# Nanobody variants against a bacterial Suppressor of fused domain protein

Target, a bacterial Suppressor of fused domain protein: MSYEEFIKKLGEEEDWAPGWEAIDEVFDELYPNQTPEHFGTNMLKRAIFGGDQYIDGYSVYSSPNGYKHIVTYGMTQLYAEKDSFGGDWSKWGYEMTMKLSAANTDDCMWAIDVLSNLARYTYTTERYFEPYQLIGNKGEPIKGGSDTAITALLTVSDTEAHGIDTVYGRTDFIQLVGITQPEYEMLKSDISKAQEFVEKLREKYPNLETDTDRTESILF

Starting nanobody (both chains numbered sequentially): QWQLVESGGGLVQAGGSLRLSCTASGFTLSFFPMGWYRQTAGNEREWVAFIYLSGRTNYADSVEGRFTISRDNAKNTVYLQMNSLKPEDTAVYYCAANGFDLDEGEFVMYWGQGTPVTVSS

The structures and binding effects below, however plausible, were computed rather than measured.

## Round 1: P33S

P33, in the binder's CDR1, rested against D113 on a target helix. The P33S variant was predicted to bind far tighter than the starting nanobody.

Serine hydrogen-bonded to D113, probably suiting the carboxylate better than proline, which has no donor. Elsewhere, binder F31, N73 and N98 gained contacts with target R120, I48 and N137, respectively, while binder F107 lost target L153. This variant became the working design.

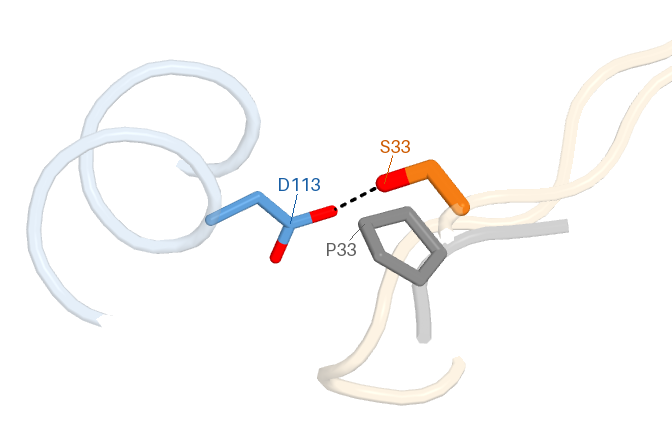
P33S beside target D113, with the old side chain gray, the new one orange and the target blue. Throughout, dashed lines are the polar contacts of just the one model drawn; only those that persist from model to model count as bonds in the text.

## Round 2: F31R

F31 in CDR1 lay against target D52 and R120. F31R, applied to the working design, yielded about the same predicted binding.

Arginine formed a salt bridge with D52 but brought its positive charge near R120, so attraction and repulsion may have cancelled. F31 stayed.

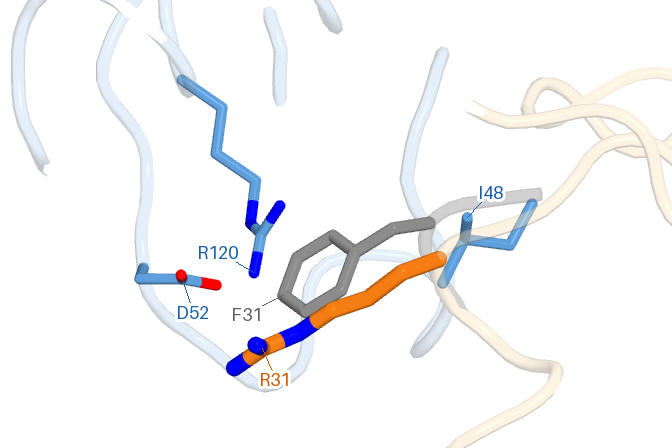
F31R with target I48, D52 and R120.

## Round 3: F107S

F107 in CDR3 nestled among target V114, N117, L118, I135, N137 and I142, its backbone hydrogen-bonded to that of G136. When the binder carried F107S, its predicted affinity fell sharply.

The variant could not be placed reliably on the target. Serine was probably too small and polar for this largely hydrophobic pocket, and F107 was retained.

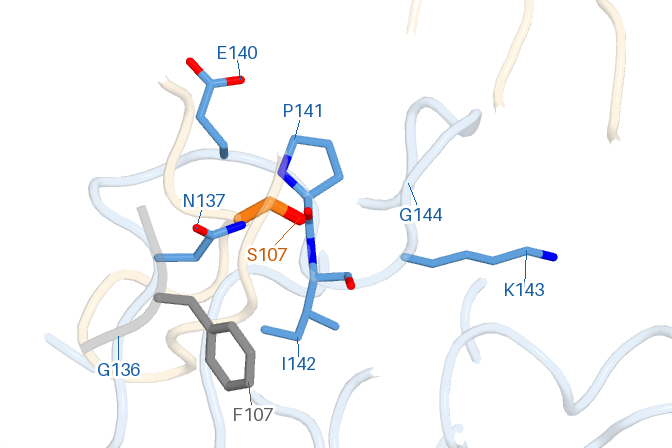
F107S laid onto the earlier pose, near target G136, N137 and I142.

## Round 4: S54N and L102P

S54 in CDR2 only grazed the target around I48 and M109, while L102 in CDR3 leaned on target R120, Y121 and T125. Against the working design, the variant with S54N and L102P was predicted to bind more weakly.

N54 settled against target M109, but P102 kept only Y121. Losing leucine's reach may explain the decline, though neither mutation was tested alone. Both were dropped.

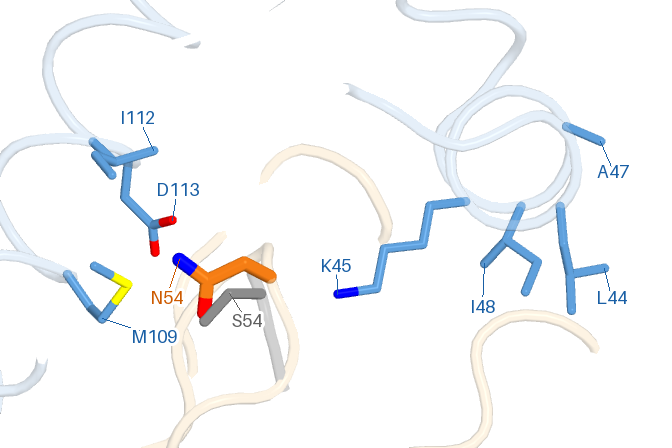
S54N with nearby target residues, including I48, M109 and D113.

## Round 5: Y52W and F107Y

Y52 in CDR2 touched target W110 and hydrogen-bonded to the G144 backbone; binder F107 occupied its pocket. Together, Y52W and F107Y yielded a far looser binder in the prediction.

W52 met target M109, W110 and D113 but lost the G144 bond. Y107 gained a hydrogen bond to target N117 while losing L118 and I142. This round could not separate their effects, and neither was kept.

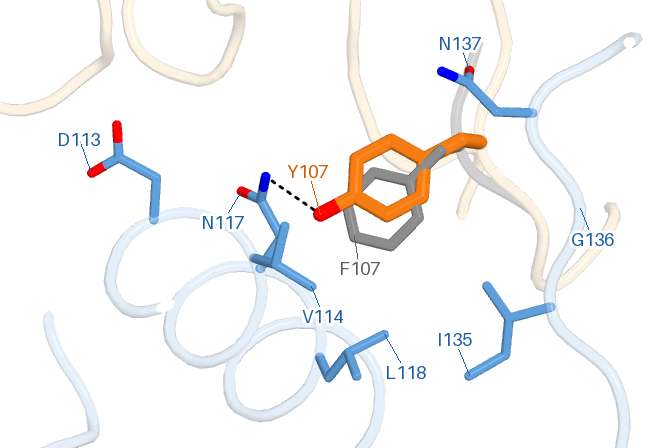
F107Y from the double mutant, near target V114, N117, L118 and I135.

## Round 6: F107Y

F107Y alone added a hydroxyl to the ring seated against target V114, L118 and I135. With this mutation, computed affinity fell far below that of the working design.

Tyrosine hydrogen-bonded to target N117 and the V114 backbone but lost L118 and I135. The polar bonds apparently could not replace that hydrophobic fit. F107Y, which could by itself account for the previous round's decline, was discarded.

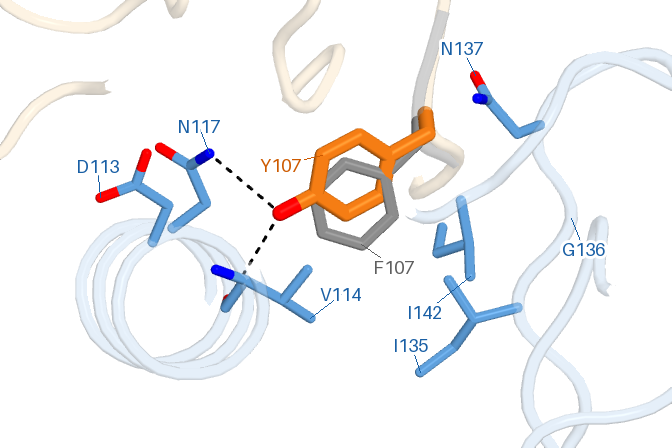
F107Y alone, near target V114, N117, I135 and I142.

## Round 7: L53R

L53 in CDR2 contacted target F49 and D113, and its backbone hydrogen-bonded to D113. The L53R variant was predicted to bind far more weakly than the working design.

No dependable bound arrangement emerged, leaving no contacts to explain the loss. Despite the nearby aspartate, a long, charged side chain may not have fitted. L53 stayed.

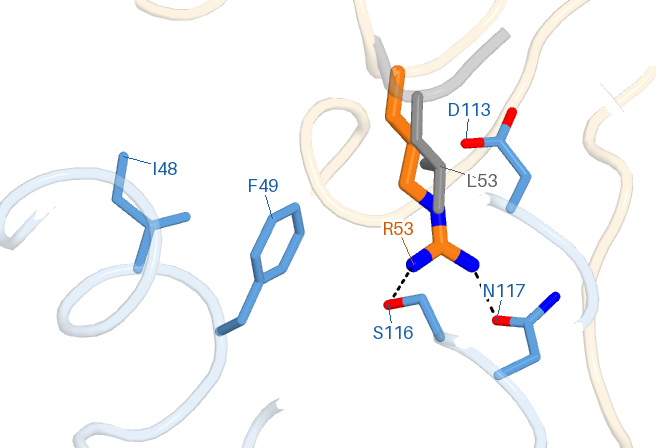
L53R near target I48, F49 and D113.

## Round 8: T57A and N98Q

T57 in CDR2 had no lasting target contact, and N98 in CDR3 hydrogen-bonded to target N137. Applying T57A and N98Q yielded a binder predicted to be tighter.

A57 likewise made no consistent contact, whereas Q98 bonded to the backbone of target I142, and binder Y52 picked up target M109. Glutamine's extra length plausibly helped, but the two mutations were never separated. Both entered the working design.

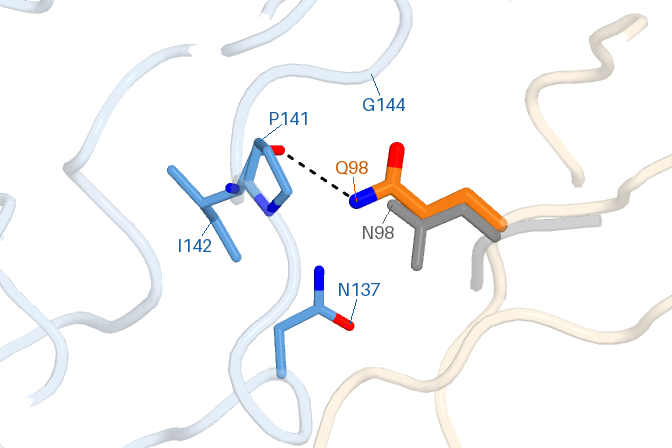
N98Q with target N137, P141, I142 and G144.

## Round 9: S33H

Binder S33 held its hydrogen bond to target D113. When the working design carried S33H, its expected affinity dropped steeply.

The modelling found no convincing placement for this variant. Histidine can also donate hydrogen bonds, so its bulk was the likelier problem. Taken with proline, this suggested a site for something both small and polar, and serine was retained.

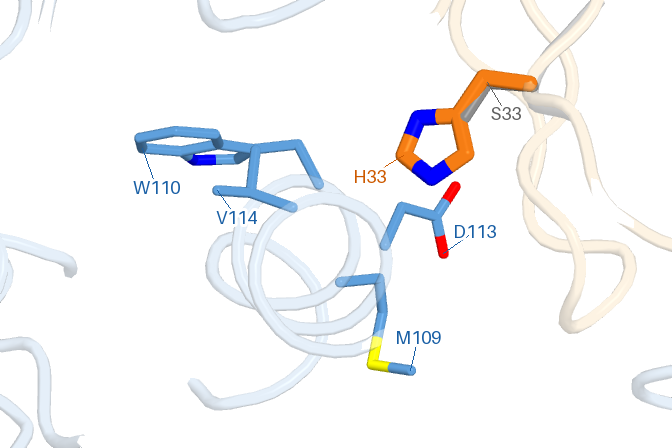
S33H laid onto the earlier pose, with target M109, W110, D113 and V114.

## Round 10: F100G and F107Y

F100 in CDR3 covered target N117, L118, Y121 and I135, sharing much of that surface with binder F107. Compared with the working design, the variant with F100G and F107Y bound far more weakly in the model.

G100 made only a backbone hydrogen bond to target R120, and Y107 again lacked L118. New bonds from binder G105 and E106 to the target backbone evidently did not compensate. Because F107Y was already costly alone, glycine's share remained unknown. Neither was kept.

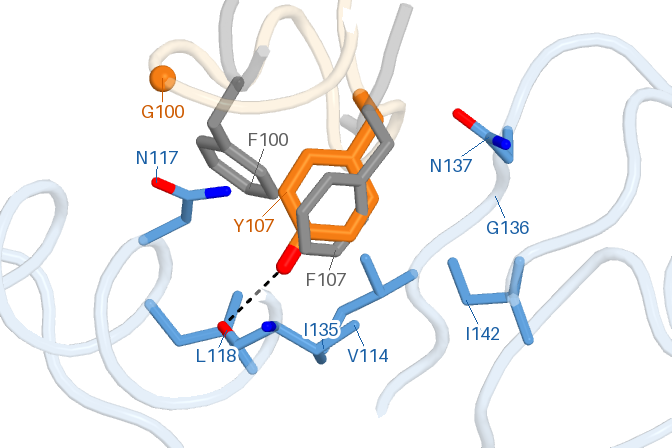
F100G and F107Y near target V114, N117, L118 and I135.

## Round 11: F31T

Binder F31 touched target D52 and R120, with a backbone hydrogen bond to N117. F31T yielded a binder predicted to be roughly equivalent to the working design.

Threonine merely brushed target I48 and R120. Together with the arginine result, this suggested that the ring's contacts contributed little. The working design was unchanged.

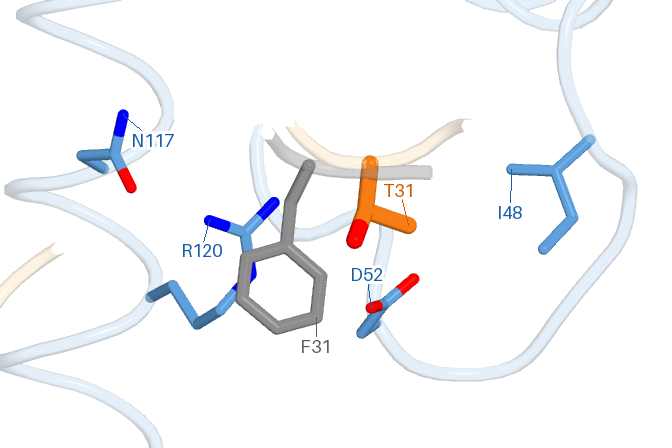
F31T with target I48, D52, N117 and R120.

## Round 12: R56V

R56 in CDR2 lay along target D106 and M109. Once the binder carried R56V, its predicted affinity rose.

Valine touched the same residues, so the contacts did not explain the gain. A compact side chain may cover that surface at a lower cost in desolvation and flexibility. R56V joined the working design.

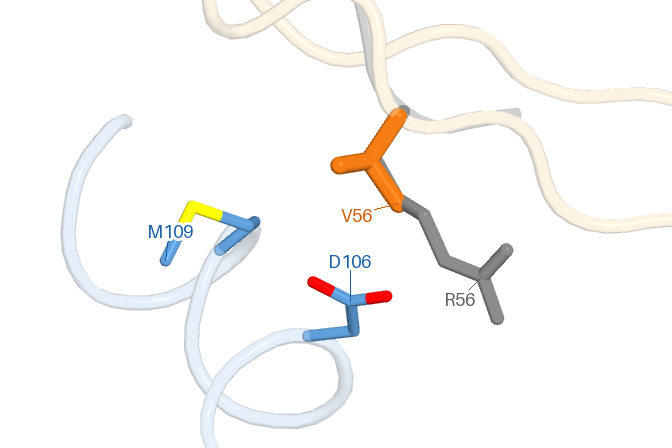
R56V with target D106 and M109.

## Round 13: Y52N

Binder Y52 rested on target M109 and W110 while hydrogen-bonding to the G144 backbone. The Y52N variant was computed to bind far more weakly than the working design.

Asparagine contacted only target D113. Binder V56 also lost target D106, and binder N58 lost its bond to target G145. Tyrosine probably bridged the target's helix and loop with its ring and hydroxyl, a combination neither asparagine nor tryptophan offered. Y52 stayed.

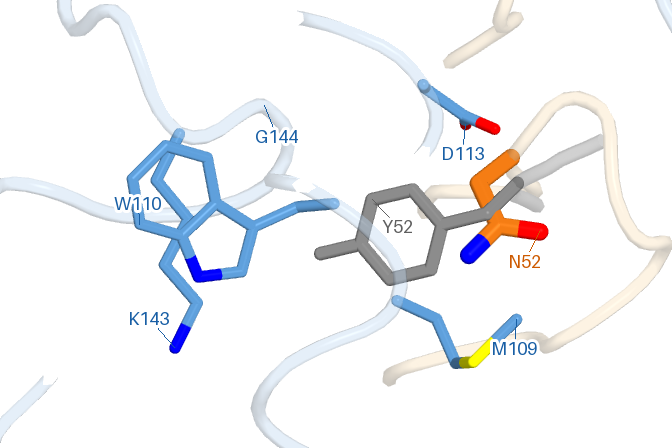
Y52N near target M109, W110, D113 and G144.

## Round 14: D103E

D103 in CDR3 scarcely reached target R127. D103E, applied to the working design, yielded essentially unchanged predicted binding.

Glutamate kept the same charge and the same marginal contact, which probably explained the tie. It was not carried forward.

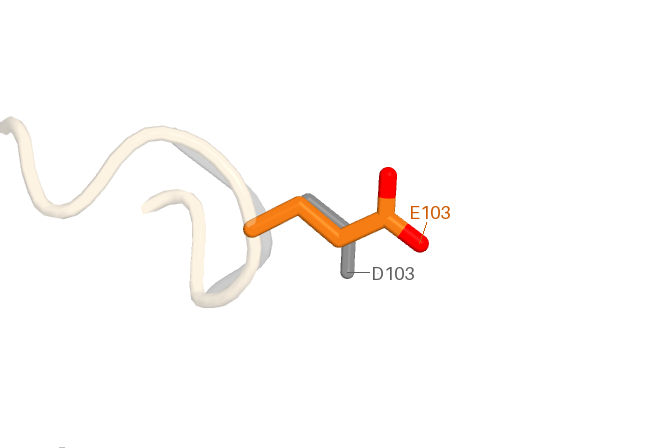
D103E, with no target residue close enough to be drawn.

## The final design and what the target favored

The best design carried P33S, R56V, T57A and N98Q and was predicted to bind far tighter than the start.

Final sequence: QWQLVESGGGLVQAGGSLRLSCTASGFTLSFFSMGWYRQTAGNEREWVAFIYLSGVANYADSVEGRFTISRDNAKNTVYLQMNSLKPEDTAVYYCAAQGFDLDEGEFVMYWGQGTPVTVSS

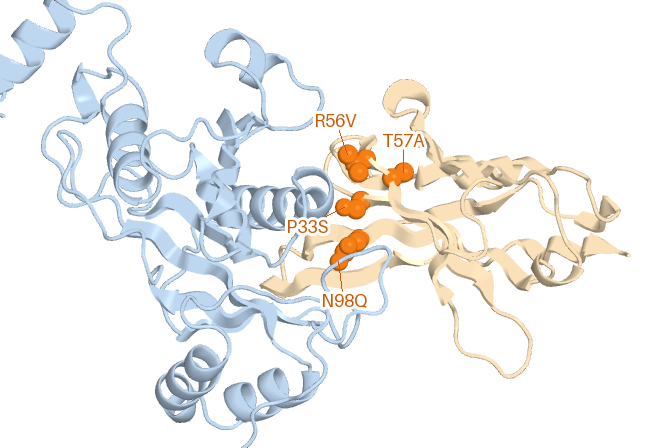
The final complex, with the target pale blue, the binder pale orange and side chains that differ from the start as orange spheres.

The predictions favored phenylalanine at binder position 107, in the pocket lined by target V114, L118, I135 and I142. Binder F100 and L102 covered the adjoining helix surface, though neither was changed alone. Around target D113, the preference was for a small hydrogen-bond donor at binder position 33 and leucine over arginine at 53, with tyrosine at 52 linking target W110 to G144. Compact valine was preferred at binder position 56, and glutamine at 98 was favored in combination with alanine at 57.

Binder positions 31 and 103 tolerated the substitutions tried. The changes to avoid, by these predictions, were bulk at 33, a short polar residue at 52, a long charged one at 53, and either serine or an added ring hydroxyl at 107.